# Nanobody substitutions against a Buchnera BolA/IbaG protein

The target was the BolA/IbaG family iron-sulfur metabolism protein of Buchnera aphidicola.

Target sequence: MIIESIKNLLKNSLSLKKVKVKGDNYYIEIIAIDDIFQNKSEVEKQKMIYSKLMDYISNKTIHSVSIKTYSLKEWENNKKLLLKNQ

Starting nanobody, numbered sequentially along the chain: EVQLQASGGGLVQPGGSLRLSCAASGIPVDEYIMSWYRQAPGKQREVVATIMIFGDTVYQDSVEGRFTISRDMAKNTVYLQMNSLKPEDTAVYFCNALGTFRGRRNYWGQGTQVTVSS

Predicted complex (target, then binder):
């Protein structure tokens, strides 16, 4: 319930190509992929996601969140590195 | 309580096909990077095929075009379809789940033997 609400919020407000959200009412984990993250610092990417979740955090619907963001290029490179490091 | 149950290995002639299955319990397969590894006698374990959390796939050059990794979300199972098998594909094949979320661990299944011989 909260998981799907957060997923829909992020997809709708940031138009993200791909997002997965998991966890419970206490701890939420997010992985998001979109080119809006290209050429941005980690701090800036975190703020883009956090800014959309401020109401959930401030009203104590969720306690904490872990966020991982990738541009499409970063995601493709991650796949290639996975195979090369084997 | 996490278990990865690999099966489907066997003895097959060159040019034959096998389908390996990795039935997962305790984890959803689309929340982990799921891979098939193989280890031939006297060699190091190597990654063969990987399916990422969003469903995109990556293959070792030597098996691309012959092997296909897939998953069935209803059965929480990952498959490796192996076609046009060669003697050099002989190995013990292992299923692996690599965590992408905080608190996730790296899990290994028990191996299943694939032998390609005349």
């Amino acid at each position: 319930m909260i998981i799907e609400s957060i997923k829909n919020l992020l997809k709708n407000s940031l138009s993200l190509k791909k997002v997965k959200v998991k966890g419970d009412n206490y701890y939420i984990e997010i992985i998001a992929i979109d080119d809006i993250f290209q050429n941005k610092s980690e701090v800036e990417k975190q703020k883009m996601i956090y800014s959309k979740l401020m109401d959930y955090i401030s009203n104590k619907t969720i306690h904490s969140v872990s966020i991982k963001t990738y541009s499409l290029k970063e995601w493709e490179n991650n796949k290639k590195l996975l195979l090369k490091n084997q | 309580e996490v278990q990865l149950q690999a099966s489907g290995g066997g003895l097959v002639q060159p040019g034959g096909s096998l389908r390996l299955s990795c039935a997962a319990s305790g984890i959803p397969v689309d929340e982990y990077i799921m891979s098939w590894y193989r280890q031939a006698p006297g060699k190091q374990r190597e990654v063969v095929a990987t399916i990422m959390i969003f469903g995109d796939t990556v293959y070792q050059d030597s098996v691309e075009g012959r092997f296909t990794i897939s998953r069935d979300m209803a059965k929480n199972t990952v498959y490796l379809q192996m076609n046009s098998l060669k003697p050099e594909d002989t190995a013990v094949y292992f299923c692996n789940a690599l965590g992408t979320f905080r608190g996730r661990r790296n899990y290994w299944g028990q191996g299943t033997q694939v032998t390609v011989s005349s």

All structures and effects on binding described here were predicted by computation, and none was measured.

## Asp56→Asn

The first mutant replaced Asp56 in the binder's CDR2 with asparagine. The aspartate hydrogen-bonded to target Trp75 and formed a salt bridge with Lys79, though it lay near the like-charged Glu76.

The result was a predicted loss, and the starting design remained the incumbent. The mutant could not be placed reliably on the target. Asparagine keeps the size but drops the charge, so attraction to Lys79 probably mattered more than repulsion from Glu76.

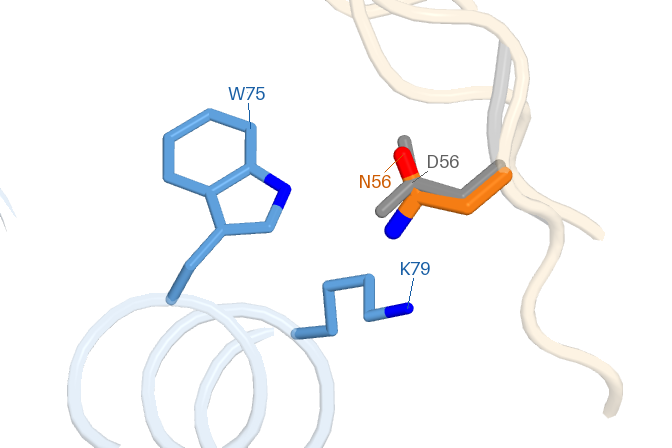
Asp56→Asn laid onto the earlier design's pose, with the old side chain gray, the new one orange, and target Trp75 and Lys79 blue. Here and below, any dashes link polar atoms that lie close in one sampled model; a bond that most other predictions lack is treated as absent in the text.

## Phe54→Trp/Val58→Ile

Two CDR2 side chains were enlarged together. Phe54 lay against target Lys18, Val19, Lys20, Ile31, Ile33 and Trp75, while Val58 touched the target's helical Lys79 and Leu83.

The pair brought a predicted loss. No dependable binding arrangement emerged; crowding was a possible cause, but neither substitution could be singled out.

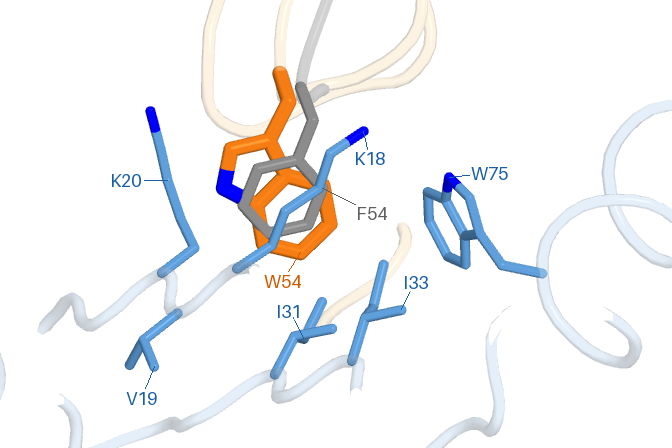
Phe54→Trp beside target Lys18, Val19, Lys20, Ile31, Ile33 and Trp75.

## Glu31→Asp/Arg102→Phe

This mutant shortened an acid in CDR1 and put an aromatic ring in CDR3. Binder Glu31 had formed a salt bridge with target Lys22. Arg102 had rested on target Tyr27 and hydrogen-bonded to it, with a backbone hydrogen bond to Glu29.

A predicted gain made this the incumbent. Asp31 kept the salt bridge, and Phe102 kept the backbone bond while lying across target Lys22, Gly23, Tyr27 and Glu29. Binder Phe54 lost touch with target Ile31 and Trp75. Broader packing by the new ring may have helped, although the substitutions were not separated.

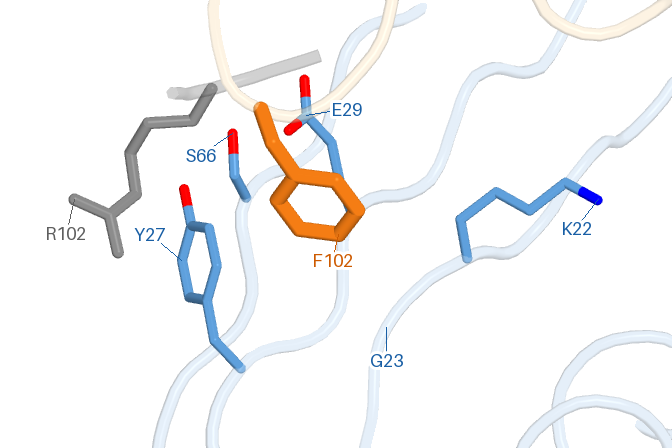
Arg102→Phe with target Lys22, Gly23, Tyr27, Glu29 and Ser66.

## Ile33→Pro

The binder's Ile33, a CDR1 residue resting on target Leu82, became proline.

The substitution gave a predicted gain and was carried forward. Pro33 only grazed Leu82, but binder Asp30 gained a backbone hydrogen bond and Asp31 a salt bridge to target Lys20. Binder Phe54 regained target Ile31, while Phe101 left target Lys20, Lys22 and Glu29. Proline restricts the backbone and may have held CDR1 in a shape that presented its acids better.

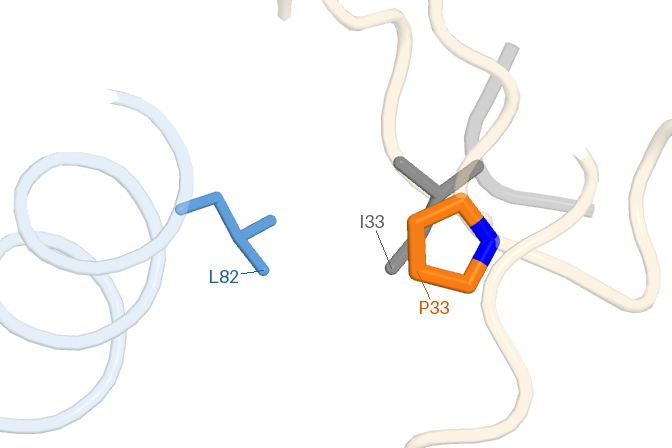
Ile33→Pro next to target Leu82.

## Leu98→Arg/Phe102→Arg

Arginine replaced two hydrophobic CDR3 residues. Leu98 touched target Leu82, and Phe102, in the incumbent's model, now lay across target Glu29, Ile31, Ser66, Ile67 and Lys68.

A loss was predicted. Arg98 still reached Leu82, but Arg102 found no lasting partner, and binder Asp31 lost its salt bridge to target Lys22. Removing the ring from the target's strands was a plausible cause, though the charge at position 98 could also have contributed.

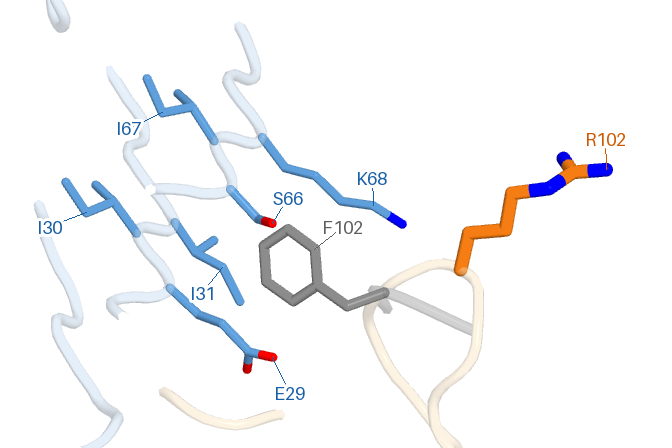
Phe102→Arg with target Glu29 to Ile31 and Ser66 to Lys68.

## Asp31→Glu/Phe102→Arg

Both positions returned to their starting residues, with Pro33 retained. Binder Asp31 had paired with target Lys20 and Lys22, and Phe102 had covered the strand surface around target Ile31.

This too came out as a predicted loss. Glu31 touched Lys22 without forming a salt bridge, and Arg102 made no persistent contact. The aspartate and phenylalanine pair thus appeared preferable with or without Pro33, perhaps through both charge pairing and packing.

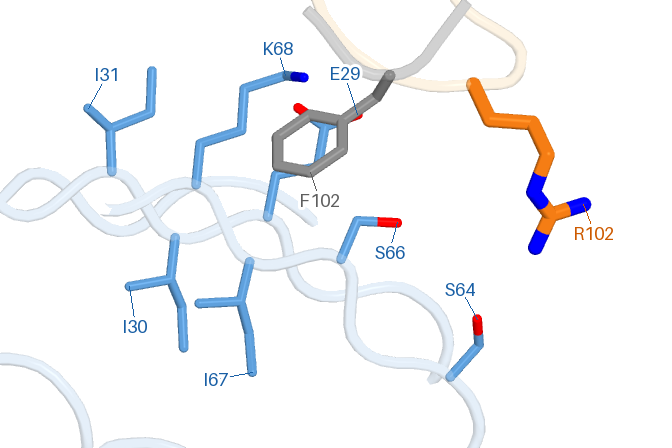
Phe102→Arg with target residues including Glu29, Ile31, Ser64, Ser66 and Lys68.

## Phe102→Gly

A single substitution removed the CDR3 ring that lay on target Glu29, Ile31 and Ser66 to Lys68.

The predicted loss was large. Gly102 had no stable contact, binder Phe54 left target Ile31, and binder Leu98 left target Leu82. The ring probably anchored the loop, and glycine's flexibility may have added to the cost of removing it.

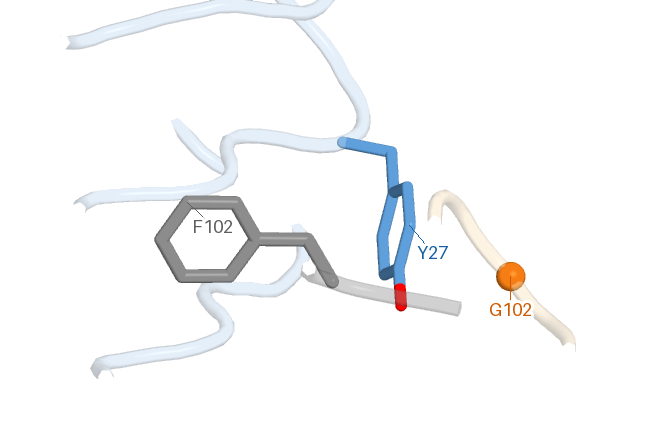
Phe102→Gly near target Tyr27, with the old binder laid onto the new pose.

## Phe54→Val

Valine took the place of the CDR2 ring that spanned target Lys18 to Lys20, Ile31, Ile33 and Trp75.

A large predicted loss followed. Val54 reached only target Ile33 and Trp75, and a new salt bridge from binder Asp56 to target Lys18 did not compensate. Valine seemed too short to cover this broad patch.

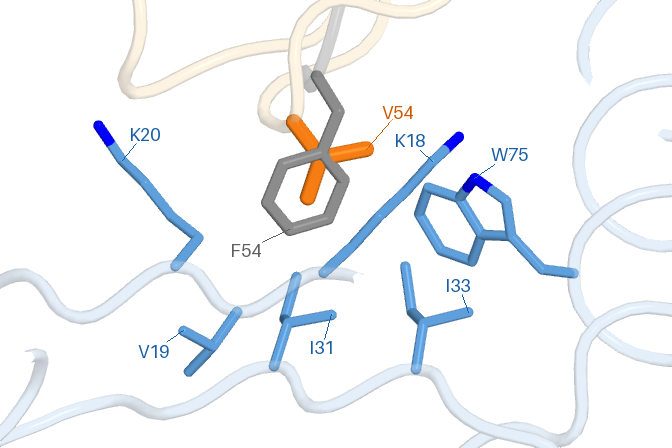
Phe54→Val with target Lys18 to Lys20, Ile31, Ile33 and Trp75.

## Thr50→Ile

Thr50 in CDR2, which only brushed target Leu82, was changed to isoleucine.

With a predicted gain, this mutant became the incumbent. Ile50 packed against target Leu82 and Leu83, although binder Leu98 gave up its own contact with Leu82. Trading a hydroxyl for a longer hydrocarbon branch likely suited this nonpolar face of the helix.

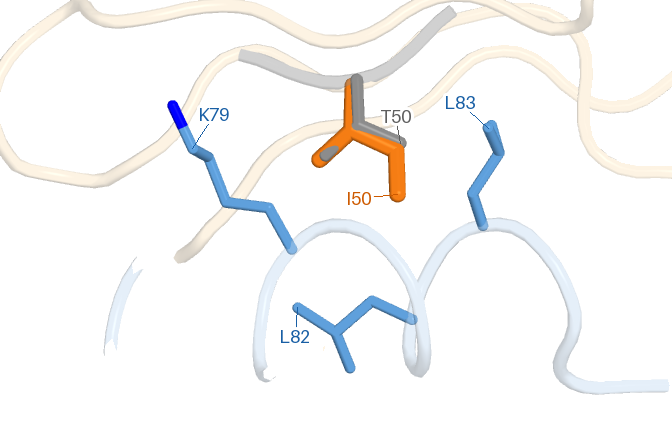
Thr50→Ile beside target Lys79, Leu82 and Leu83.

## Ile53→Val

This substitution trimmed a carbon from Ile53, a CDR2 residue in contact with target Lys20, Ile31 and Trp75.

Predicted binding was essentially unchanged, and Ile53 stayed. Val53 held Lys20 and Trp75 but not Ile31. The salt bridge from binder Asp31 to target Lys20 also went, as did the contact of binder Val58 with target Leu83, suggesting that not every modelled contact carried much weight.

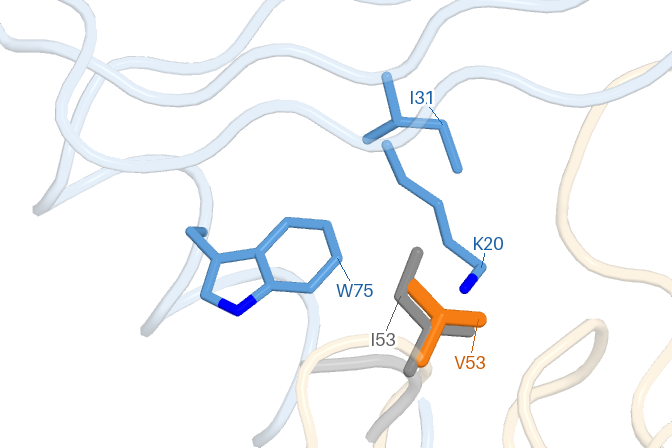
Ile53→Val with target Lys20, Ile31 and Trp75.

## Ile53→Ala/Phe102→Arg

Here Ile53 was cut back to alanine and Phe102 became arginine. Both had touched target Ile31, the former alongside Lys20 and Trp75, the latter alongside Glu29 and Ser66 to Lys68.

Together they produced a large predicted loss. Ala53 kept only target Lys20, and Arg102 scarcely reached target Tyr27. Stripping nonpolar cover from around Ile31 was a likely reason, with each substitution's share unknown.

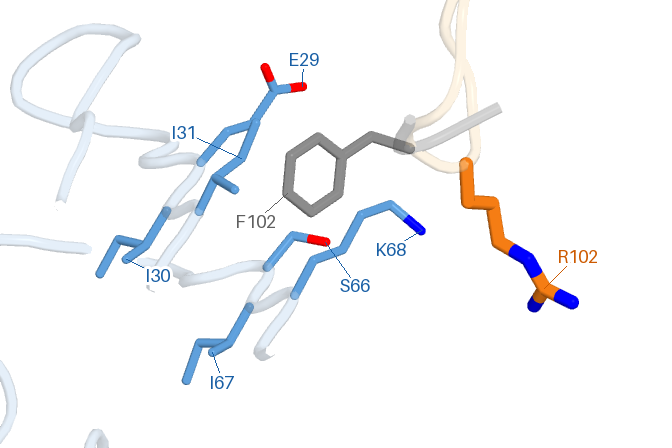
Phe102→Arg shown with target Glu29 to Ile31 and Ser66 to Lys68.

## Asp56→Gln

Glutamine replaced the CDR2 aspartate that hydrogen-bonded to target Trp75 and paired with Lys79.

The mutant showed a large predicted loss. Its position on the target was too uncertain for contacts to be read. As with asparagine, the missing negative charge was a likely cause, and the extra length may also have fitted poorly.

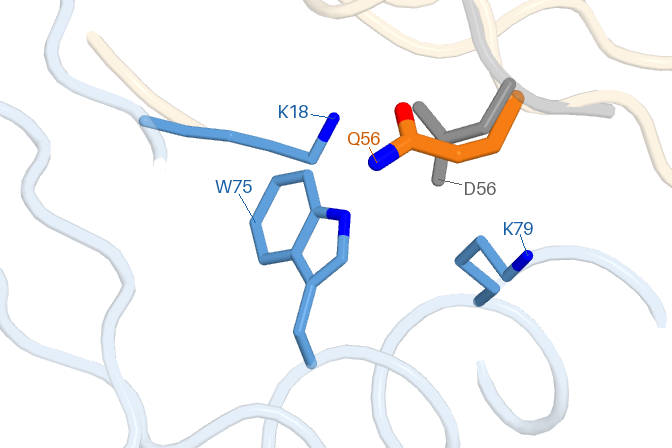
Asp56→Gln with target Lys18, Trp75 and Lys79.

## Tyr59→Trp

Tyr59, at the end of CDR2 and in marginal contact with target Leu83, became tryptophan.

The prediction hardly moved, so the incumbent was kept. Trp59 also just skimmed Leu83, presumably lying too near the rim for a larger ring to add useful packing.

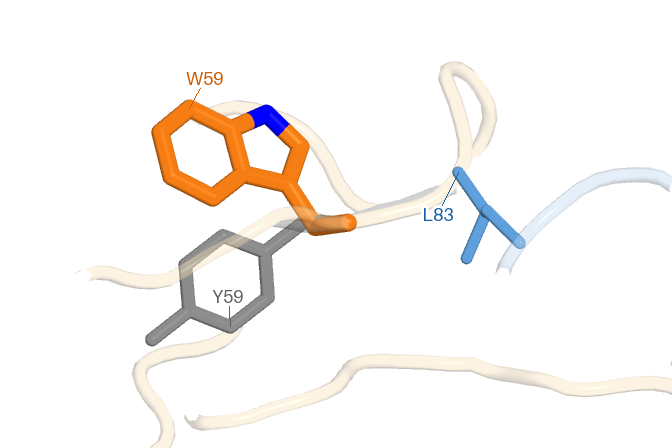
Tyr59→Trp near target Leu83.

## Phe54→Ile

Isoleucine was substituted for binder Phe54, which in this incumbent touched target Lys18, Val19, Lys20, Ile33 and Trp75.

The outcome was a large predicted loss. Ile54 kept all of these except Val19, but binder Asp30 and Asp31 lost their backbone hydrogen bond and salt bridge, respectively, to target Lys20, and binder Ile53 left Trp75. Taken with the valine mutant, this suggested that a branched aliphatic group could not stand in for the flat ring.

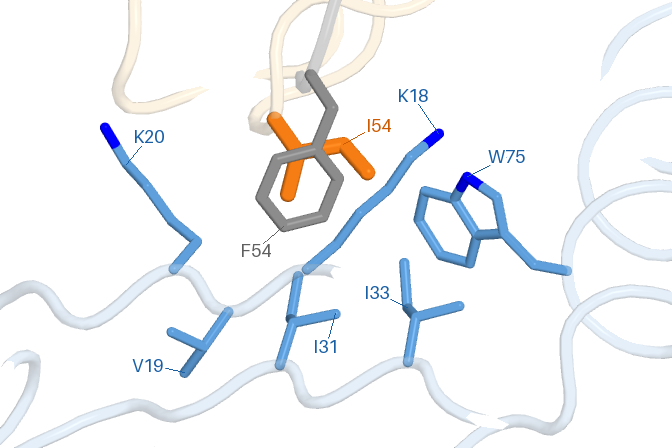
Phe54→Ile with target Lys18 to Lys20, Ile31, Ile33 and Trp75.

## Asp31→Phe/Phe102→Gly

This mutant added a ring to CDR1 and removed one from CDR3. Binder Asp31 had formed salt bridges with target Lys20 and Lys22, and Phe102 had lain on the strands around target Ile31 and Ser66.

A large loss was predicted. Phe31 touched Lys22 but could not pair with its charge, Gly102 held no contact, and binder Arg104 lost a salt bridge to target Glu29. Phe102→Gly alone had already been very costly, so the effect of Phe31 remained unclear.

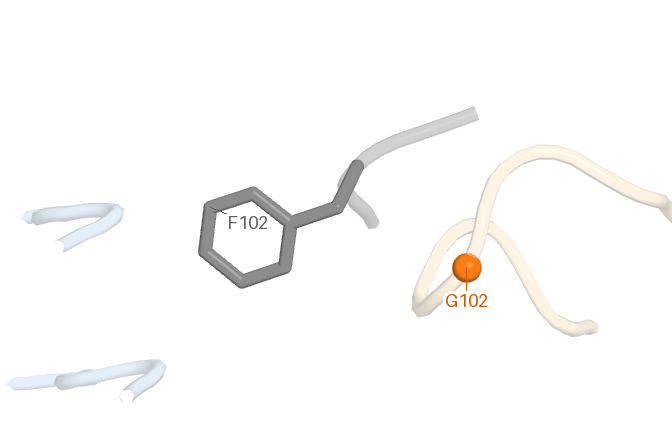
Phe102→Gly with the old binder laid onto the new pose and no target residue close enough to draw.

## Asp56→Arg

The charge was reversed at binder Asp56, the partner of target Trp75 and Lys79 and a neighbour of Glu76.

The reversal led to a large predicted loss, and no trustworthy placement on the target was found. Arginine might have repelled Lys79. Every replacement tried here removed the negative charge and fared worse, pointing to the carboxylate as the important feature.

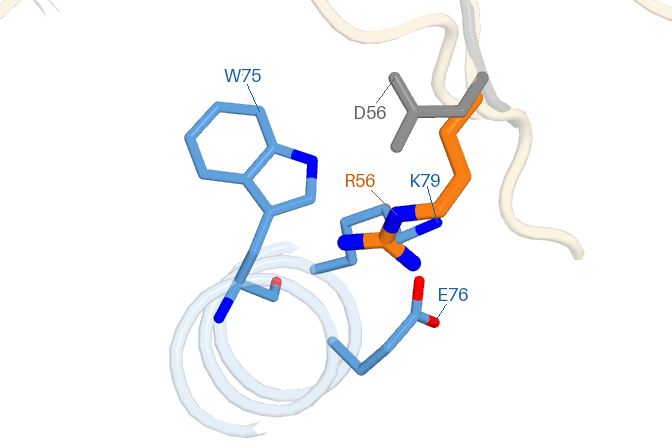
Asp56→Arg laid onto the earlier design's pose, with target Trp75, Glu76 and Lys79.

## Phe102→Tyr

A hydroxyl was added to the CDR3 ring that covered target Glu29, Ile31 and Ser66 to Lys68.

Neither a gain nor a loss was predicted, and Phe102 was retained. Tyr102 rested on target Lys22, Glu29 and Ile31, while binder Asp31 lost its salt bridge to Lys22. Either aromatic ring apparently found enough of the strand surface to lie on.

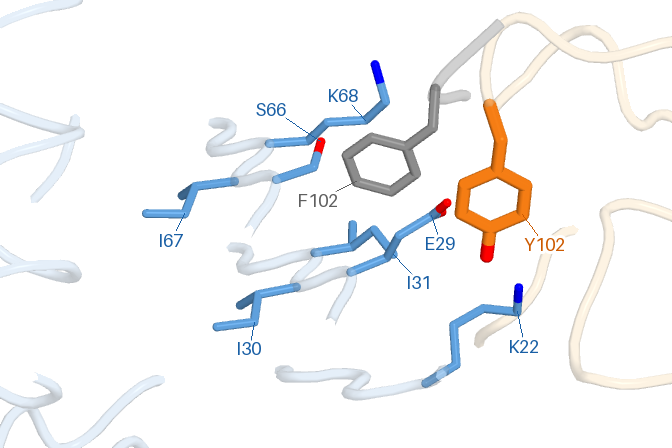
Phe102→Tyr with target Lys22, Glu29 to Ile31 and Ser66 to Lys68.

## Tyr59→Leu

Binder Tyr59, with its glancing contact to target Leu83, was this time changed to leucine.

The mutant was level with the incumbent in predicted binding and was not carried forward. Leu59 was just as loosely engaged with Leu83, consistent with a position that contributed little.

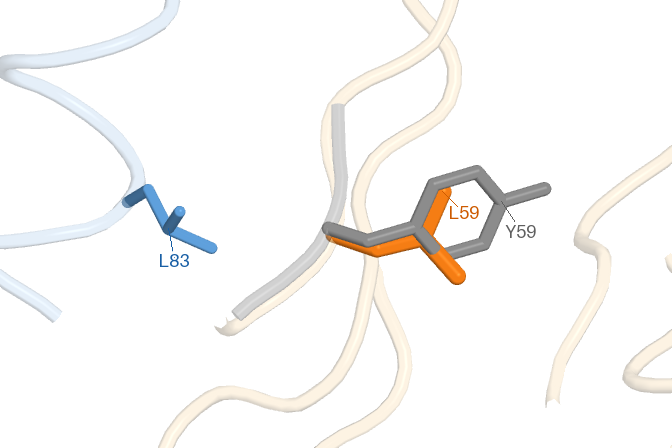
Tyr59→Leu near target Leu83.

## Phe101→Trp

Tryptophan replaced Phe101, a CDR3 residue that sat against target Ile31, Tyr70 and Trp75.

This yielded a predicted gain and a new incumbent. Trp101 preserved those contacts, reached target Lys68 and hydrogen-bonded to Tyr70. The indole probably helped by offering both a wider surface and an NH donor, which phenylalanine lacks.

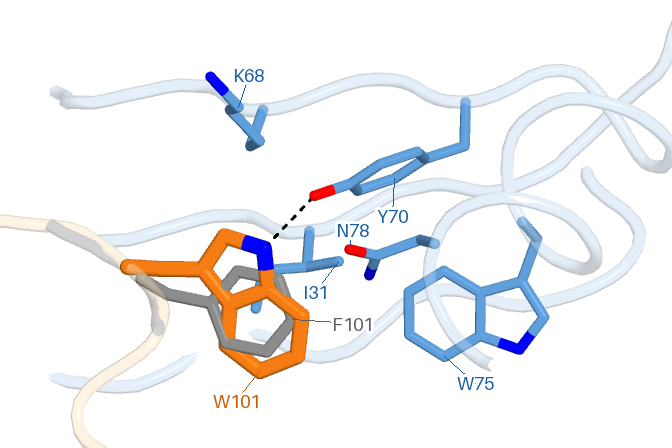
Phe101→Trp with target Ile31, Lys68, Tyr70, Trp75 and Asn78.

## Glu31→Asp/Ile33→Pro/Thr50→Ile/Phe101→Trp/Arg102→Phe

The best design combined these substitutions. It showed a large predicted gain over the starting nanobody, and its interface was modelled with confidence.

Final sequence: EVQLQASGGGLVQPGGSLRLSCAASGIPVDDYPMSWYRQAPGKQREVVAIIMIFGDTVYQDSVEGRFTISRDMAKNTVYLQMNSLKPEDTAVYFCNALGTWFGRRNYWGQGTQVTVSS

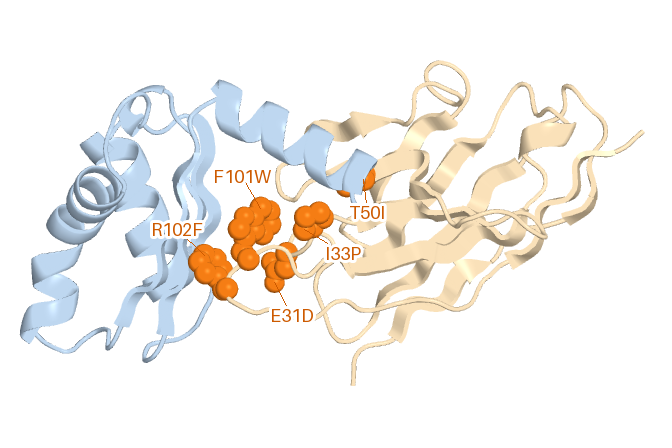
The whole final complex, with the target pale blue, the binder pale orange and side chains that differ from the start as orange spheres.

The predictions favored aromatic side chains over the target's strands and neighbouring Trp75: phenylalanine at binder position 54, tryptophan at 101, and phenylalanine or tyrosine at 102. Isoleucine or valine served at 53. Along the target's helix, they favored nonpolar packing by Ile50 on Leu82 and Leu83, next to the contacts of binder Val47, Met52 and Val58.

They also favored acids facing the target's lysines, most clearly binder Asp56 opposite Lys79. In CDR1, the preferred arrangement set Asp30 and Asp31 by target Lys20 and Lys22, with proline at binder position 33. Position 59 tolerated tryptophan or leucine without benefit.

The changes to avoid, by these predictions, were neutralizing or reversing the charge of Asp56, replacing Phe54 with a branched aliphatic residue, and reducing Phe102 to glycine. Arginine at 102 also looked unfavorable, though it was only ever compared alongside other substitutions.